Student: What surface of the target does the binder cover?

Tutor: The target is a phage tail assembly protein from Bacillaceae, possibly one domain of it. The binder, a nanobody, covers a mostly helical face and a neighboring loop. All structures and outcomes here, whether gains, losses or ties, are computational predictions rather than measurements.

Student: Here is the target: MIEVKLTKPIEIDGKKIEVIKLDLEGLTGADILEVERELRANRTQFNILSQETQLAIAARASGIIADELQKLHWSDFLDVTAQVQLFLLGMESEEQETSEKQQ

And the starting nanobody, numbered sequentially rather than by an antibody scheme: QVKLEESGGGLVQAGGSLRLSCAASGRTFDIRIVGWFRQTPGKERELVAAIVVGNGITHYADSVKGRFTISRDNAKSTVYLQMNSLKPEDTAVYYCAASTIYGESLYWGPGTQVTVSS

Structure prediction before any mutation:
């Protein structure tokens, strides 16, 4: 369980939220397929480096819908999506070569 | 565009230390996360450590926790990996990688060899 302490708490359904809890390790293949479907509906592609993908994953990992997560102060939003990106990078994402051999 | 160049690799005895540097040039203000990956022949690259440039939050692979420390020097646009208590299992090519706030792909350095002898 990854926890992100907010610098500017938000309110959801009358409750003050000071920490976003991300259960990234608990996500299933069904969760990822749903994220892909949502991204296709918005005419975007699943890309672990994009904040839109990271937001959709954060919503499923936190149980907080993406619209509510978008209400975060921008620095807290970037912190939440960065945690998702770190986790996805740790799953040994596809290797990419950007060195001289690609020129 | 962002350009990355690693330095500081080499040969070291087990139990020793090395400090890797990842110098960034180009549009360095766009960089969001810098990570160190390593790769042994025949295996996929694995994330070793990463740092969020803006706020300094770090992440470490379990295999290196307590031995490796990632840090940043924003004035020099450089990220460091201090590697202590090195083991032969740490032998690999180490790559620096960066993601930007635009998120399209990772920028990679050419890699630096670290060899830990027993």
């Amino acid at each position: 369980m990854i926890e992100v302490k907010l610098t500017k708490p938000i309110e959801i359904d009358g409750k003050k939220i000071e920490v976003i809890k991300l259960d990234l390790e608990g996500l299933t293949g069904a969760d990822i397929l749903e994220v892909e479907r949502e991204l296709r509906a918005n005419r975007t592609q699943f890309n672990i480096l994009s904040q839109e993908t990271q937001l959709a994953i954060a919503a499923r990992a936190s149980g907080i819908i993406a619209d509510e997560l978008q209400k975060l102060h921008w620095s807290d939003f970037l912190d939440v999506t960065a945690q998702v990106q770190l986790f996805l990078l740790g799953m040994e994402s596809e290797e990419q070569e950007t060195s001289e051999k690609q020129q | 565009q962002v350009k990355l160049e690693e330095s500081g690799g080499g040969l070291v005895q087990a139990g020793g230390s090395l400090r890797l540097s990842c110098a960034a040039s180009g549009r360095t203000f766009d960089i969001r996360i810098v990570g160190w990956f390593r790769q042994t022949p025949g295996k996929e690259r694995e994330l070793v450590a990463a740092i969020v440039v803006g706020n300094g939050i770090t992440h470490y692979a379990d295999s290196v926790k307590g031995r490796f420390t990632i840090s940043r020097d924003n004035a020099k646009s450089t990220v460091y990996l201090q590697m202590n208590s090195l083991k032969p299992e740490d032998t690999a090519v180490y790559y620096c990688a960066a993601s930007t706030i635009y998120g399209e792909s990772l920028y990679w350095g050419p890699g630096t060899q670290v060899t830990v002898s027993s």

What happens with Arg32Gln in CDR1 plus Ser99Ala in CDR3?

Tutor: The pair is disfavored by the calculation. In the starting design, our incumbent, Arg32 rests against the target's Gln51, Thr81 and Ala82 and hydrogen-bonds to Gln54, Thr81, Gln85 and the Leu78 backbone. The binder's Ser99 also bonds to Gln85. The variant has no reliable pose, and either replacement could be responsible.

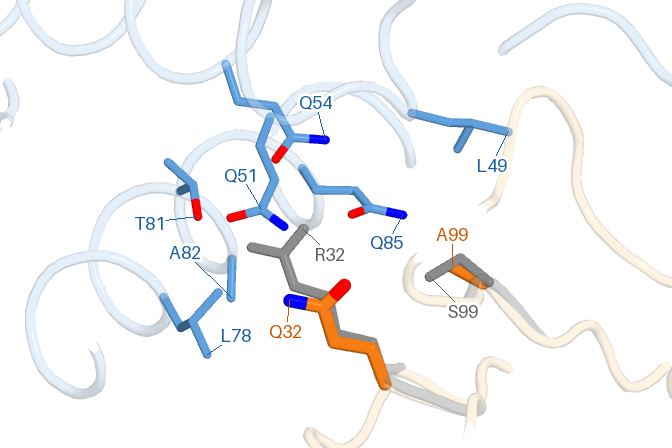
Arg32Gln and Ser99Ala laid onto the earlier pose near target Gln51 and Gln85, with old side chains gray, new ones orange and target residues blue. Dashes in these pictures mark polar contacts in a single prediction; the text follows the consensus of the predictions, so the two can differ.

Student: And Arg32Pro alone?

Tutor: The calculation disfavors it, and the binder's placement becomes uncertain. Proline cannot donate arginine's hydrogen bonds, and its ring may also distort CDR1.

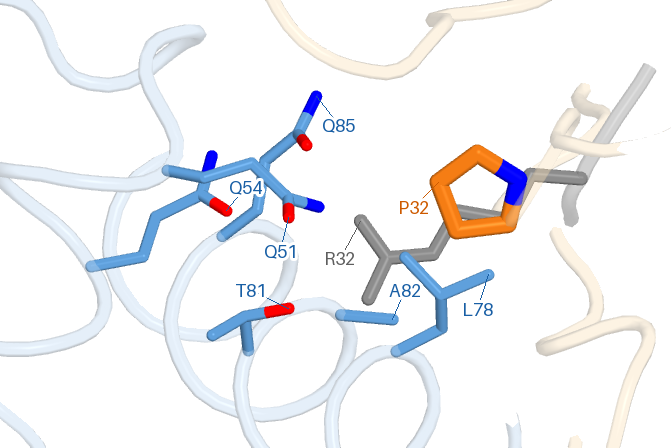
Arg32Pro beside target Gln51, Thr81 and Gln85.

Student: What about Ala50Ile in CDR2?

Tutor: It is disfavored. Alanine only grazes the target's Leu86, and isoleucine yields no dependable pose. There may be too little room for a branched side chain.

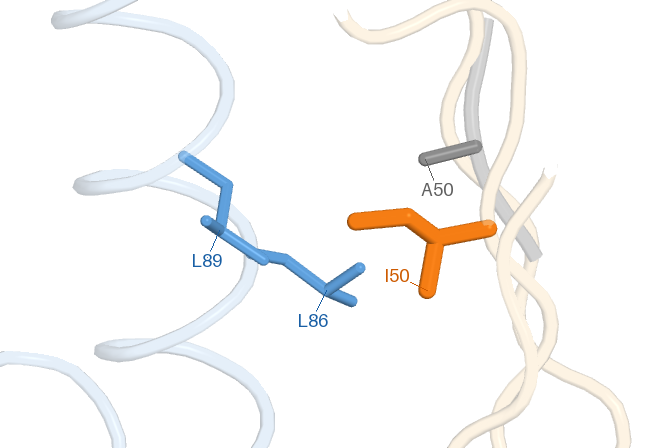
Ala50Ile near target Leu86 and Leu89.

Student: How does Arg32Gly with Ser99Lys fare?

Tutor: This step is disfavored, with no convincing placement. Glycine removes the side chain that reaches the target's Gln51 and Thr81, while lysine puts a long, charged group where serine meets Gln85. Their effects cannot be separated.

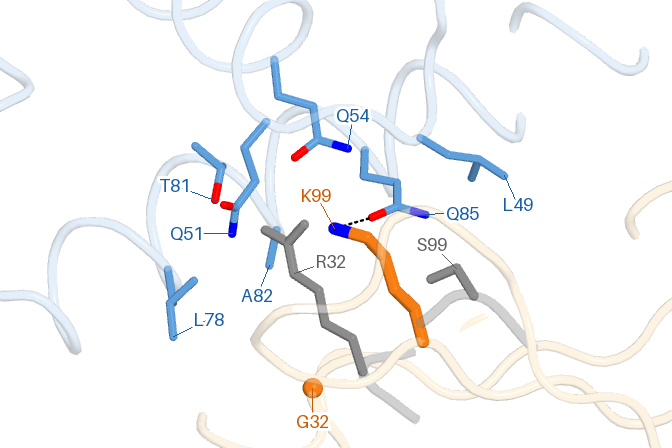
Arg32Gly and Ser99Lys near target Gln51, Thr81 and Gln85.

Student: And Glu104Pro in CDR3?

Tutor: The calculation disfavors it. The backbone of Glu104 hydrogen-bonds to the target's Asn47. Proline lacks an amide hydrogen and restricts the loop, either of which might explain why no trustworthy pose emerges.

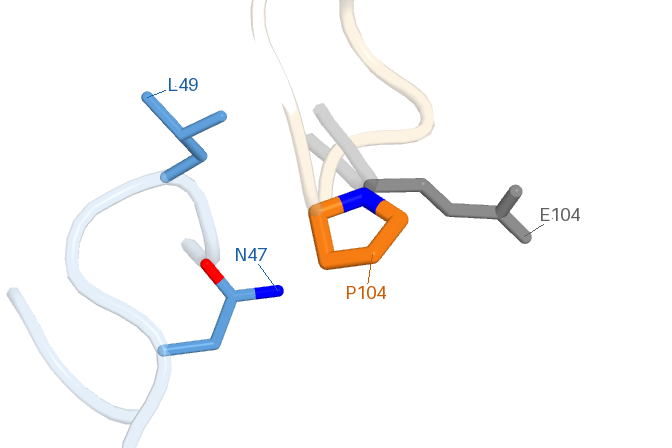
Glu104Pro laid onto the earlier pose beside target Asn47 and Leu49.

Student: What about its neighbors, Gly103Val and Ser105Trp?

Tutor: Together they are strongly disfavored. Gly103 bonds through its backbone to the target's Asn47, and Ser105 brushes Leu49. The variant's pose is unresolved; perhaps the added bulk or lost flexibility disturbs CDR3.

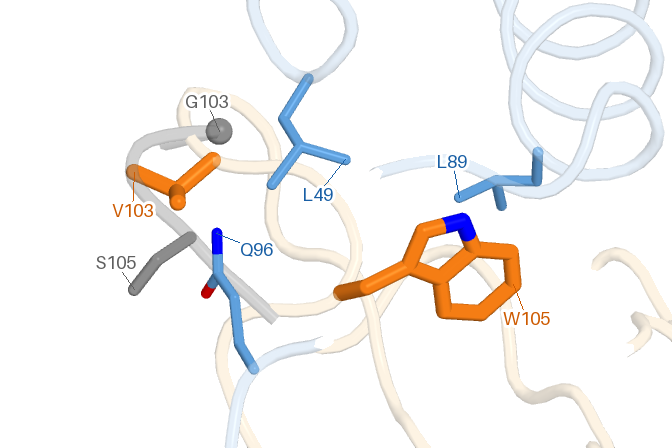
Gly103Val and Ser105Trp laid onto the earlier pose near target Leu49 and Leu89.

Student: What does Ser99Ala do by itself?

Tutor: It is disfavored and leaves the placement in doubt. Alanine lacks only serine's hydroxyl, which suggests that the hydrogen bond to the target's Gln85 matters.

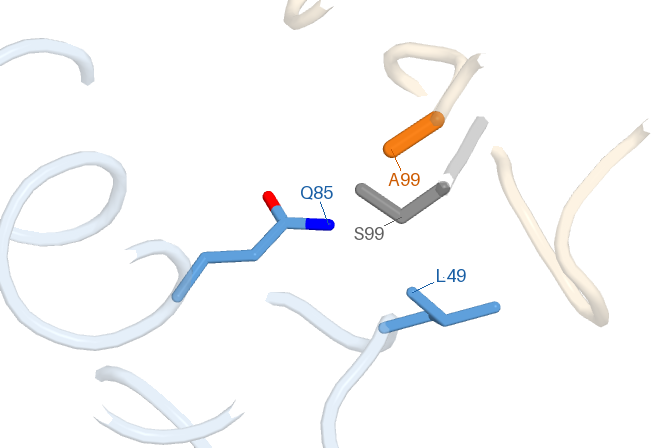
Ser99Ala near target Leu49 and Gln85.

Student: And Ile57Thr in CDR2?

Tutor: The calculation favors it, so it becomes the incumbent. Isoleucine skims the target's Gln83, and the smaller, polar threonine skims both Gln83 and Leu86. Meanwhile the binder's Arg32 loses its bond to Gln85, and Gly103 its bond to Asn47. These contacts do not explain the gain.

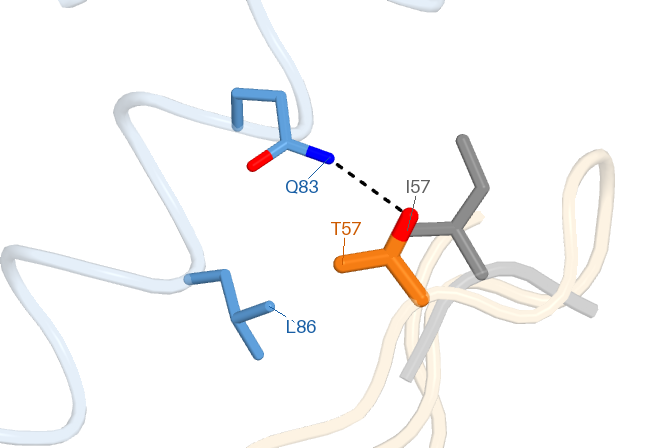
Ile57Thr near target Gln83 and Leu86.

Student: How does Ala50Ile do with Thr57 in place?

Tutor: It is strongly disfavored. Alanine's light touch on the target's Leu86 again gives way to an uncertain pose, consistent with a cramped position.

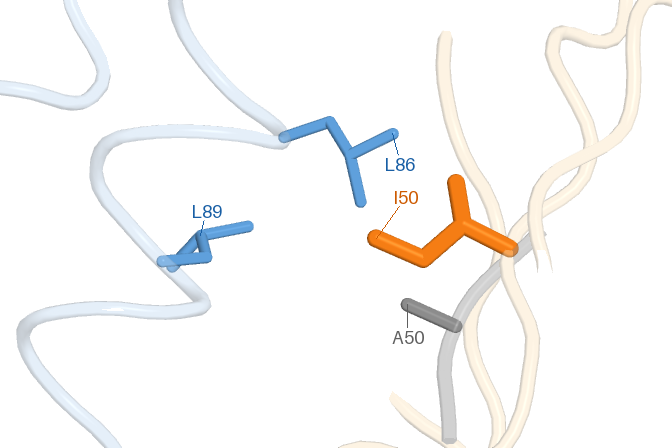
Ala50Ile beside target Leu86 and Leu89.

Student: What about Leu106Tyr in CDR3?

Tutor: The calculation disfavors it. Leucine lies against the target's Leu49, and tyrosine reaches Leu89 too, but the binder shifts. Its Arg32 regains the Gln85 bond and leaves Thr81's surface, while its Ile101 meets Leu78. The ring may fit only at the expense of the overall seating.

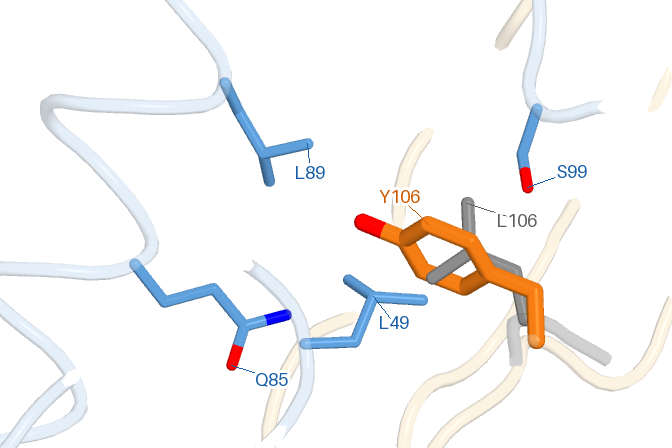
Leu106Tyr near target Leu49, Gln85 and Leu89.

Student: And Arg32Asp with Val52Pro in CDR2?

Tutor: That combination is disfavored, with no reliable pose. Short, negative aspartate replaces the arginine bonding to the target's Gln54, Thr81 and Leu78, and proline replaces a valine nestled against Ala82 and Leu86. Either could do harm.

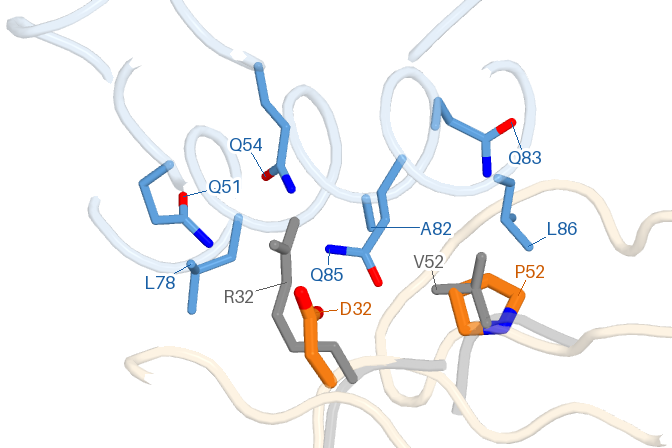
Arg32Asp and Val52Pro near target Gln54, Ala82 and Leu86.

Student: What does Gly54Arg in CDR2 do?

Tutor: It is favored by the calculation and joins Thr57 in the incumbent. Glycine has no lasting contact. Arginine lies against the target's Ser75, hydrogen-bonds to its backbone and forms a salt bridge with Asp79. Pairing a positive charge with that acid plausibly explains the gain.

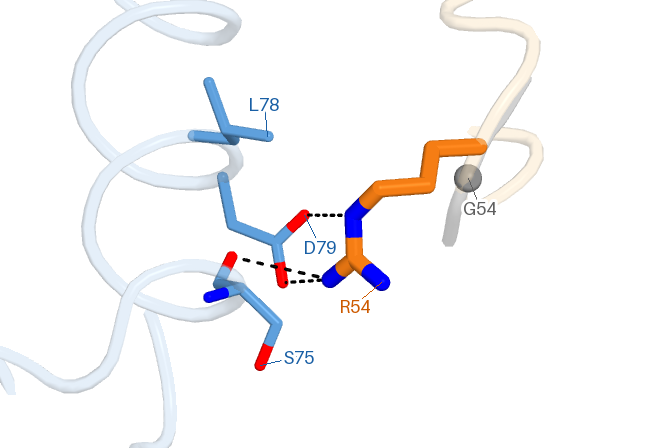
Gly54Arg beside target Ser75, Leu78 and Asp79.

Student: And Val52Pro on its own?

Tutor: The calculation disfavors it. Valine covers the target's Ala82, whereas proline only brushes Gln83. The binder's Ile33 takes up Ala82, but its Glu104 loses the Asn47 bond. Valine probably fills this nonpolar spot better.

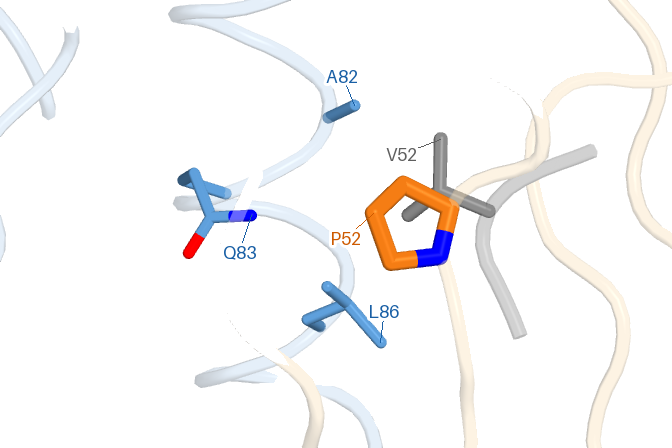
Val52Pro near target Ala82, Gln83 and Leu86.

Student: What about Arg32Leu with Ile101Leu in CDR3?

Tutor: The calculation is about neutral, so the incumbent stays. Leu32 keeps only arginine's contact with the target's Ala82. Position 101 trades a backbone hydrogen bond to Gln51 for nonpolar contact with Leu78. The two might offset each other, but arginine's network is evidently dispensable in this combination.

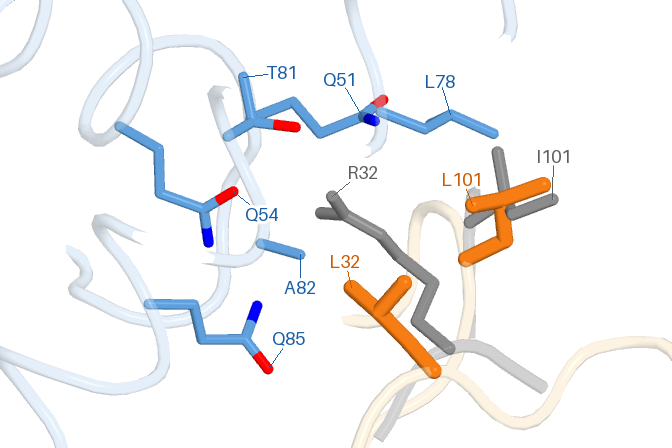
Arg32Leu and Ile101Leu near target Gln51, Leu78 and Ala82.

Student: And Arg54Val?

Tutor: It is strongly disfavored. Valine presses against the target's Trp74, Ser75 and Leu78, but the salt bridge and Ser75 hydrogen bond are gone. The binder shifts, its Arg32 leaving Leu78 and Ala82 and regaining Gln85. Nonpolar contact seems a poor substitute for the charge pair.

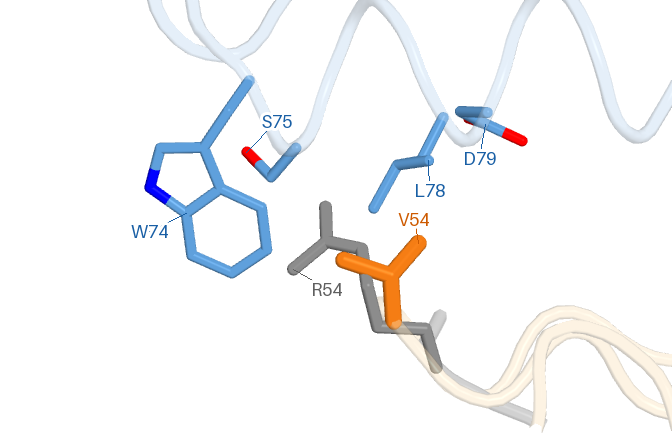
Arg54Val beside target Trp74, Ser75, Leu78 and Asp79.

Student: How about Arg32Asn with Arg54Tyr?

Tutor: The calculation strongly disfavors them. Asn32 gives up arginine's hydrogen bonds and just grazes the target's Ala82 and Gln85. Tyr54 leans on Leu78 instead of engaging Ser75 and Asp79. Backbone bonds from binder Leu47 to target Ser93 and binder Ile101 to target Gln51 also vanish. The valine result makes the missing salt bridge a suspect, though neither replacement is isolated.

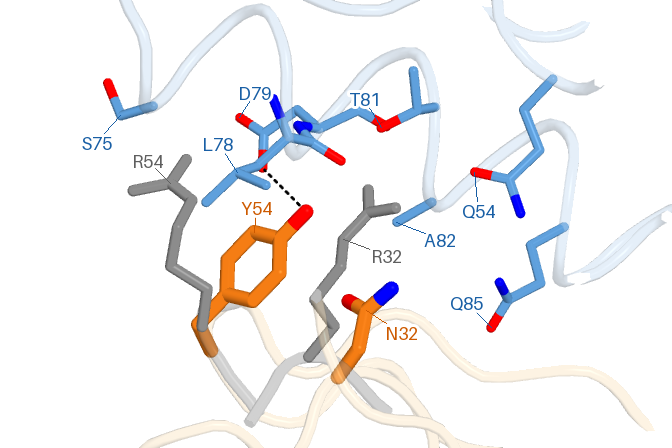
Arg32Asn and Arg54Tyr near target Leu78, Asp79 and Gln85.

Student: And Val52Pro with Ser99Leu?

Tutor: This step is strongly disfavored, and no credible pose emerges. It removes both the valine against the target's Ala82 and the hydroxyl bonding to Gln85. Each loss is unfavorable separately, so both may contribute.

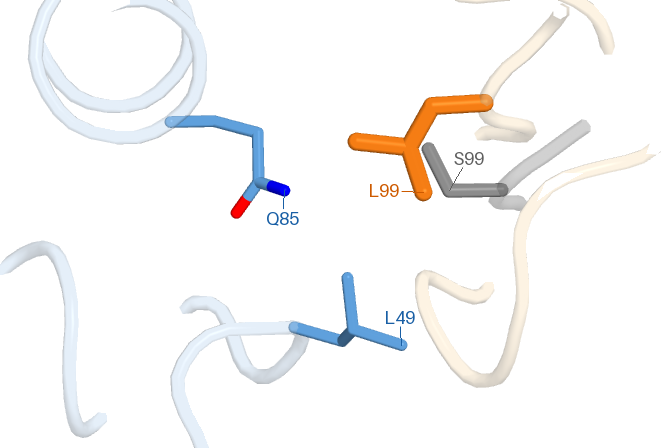
Ser99Leu near target Leu49 and Gln85.

Student: What about Arg32Asn with Ser105Glu?

Tutor: The calculation favors the pair, making it the incumbent. Asn32 exchanges arginine's network for a hydrogen bond to the target's Gln85, a natural match between amides. Glu105 only brushes Leu49, as serine does. The binder's Ile101 gains contact with Leu78 and loses its Gln51 bond. Neither replacement can take sole credit, and the contacts do not clearly explain the gain.

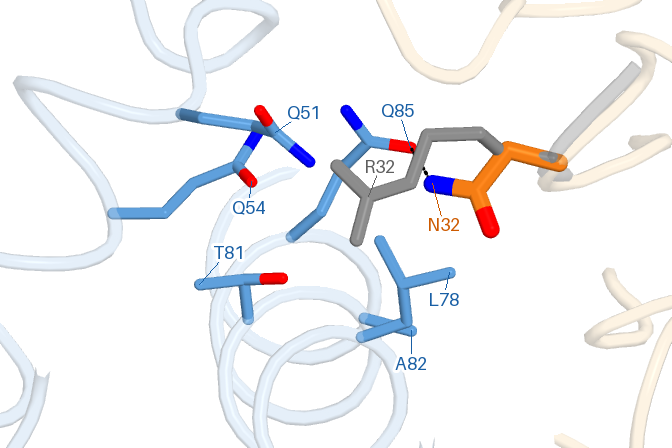
Arg32Asn near target Gln51, Ala82 and Gln85.

Student: Which design is best overall?

Tutor: This incumbent, carrying Arg32Asn, Gly54Arg, Ile57Thr and Ser105Glu. The calculation strongly favors it over the start and places it confidently, though real binding is unknown. Its sequence is: QVKLEESGGGLVQAGGSLRLSCAASGRTFDINIVGWFRQTPGKERELVAAIVVRNGTTHYADSVKGRFTISRDNAKSTVYLQMNSLKPEDTAVYYCAASTIYGEELYWGPGTQVTVSS

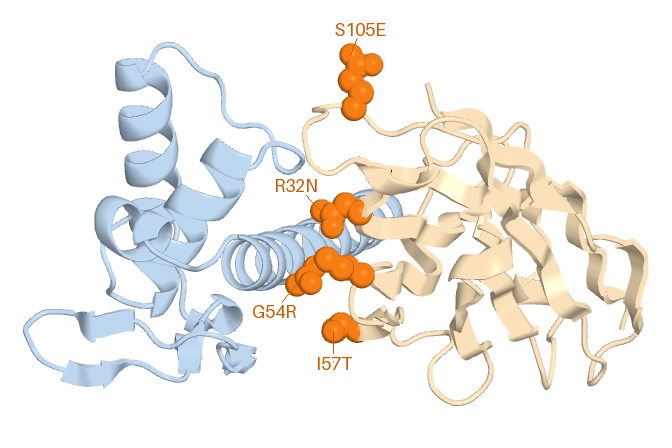
The final complex, with the target pale blue, the binder pale orange and side chains that differ from the start as orange spheres.

Student: So what does this target want from a binder?

Tutor: The predictions favor polar partners at particular points: the binder's Arg54 and Asn55 at the target's Asp79, and its Ser99 and Asn32 at Gln85. Support is clearest for the positive charge at 54 and the small hydroxyl side chain at 99.

They also favor modest nonpolar side chains, with the binder's Val52 on the target's Ala82, Ile101 on Leu78 and Leu106 on Leu49. The binder's Ile33, Leu47 and His59 cover the target's stretch from Gln85 to Gly90, though no step varies them. Binder Glu104 holds target Asn47 through its backbone, and threonine is preferred to isoleucine at 57.

On the binder, the predictions argue against proline at 32, 52 or 104, isoleucine at 50, tyrosine at 106, valine at 103 combined with tryptophan at 105, and giving up the charge at 54 for nonpolar contact.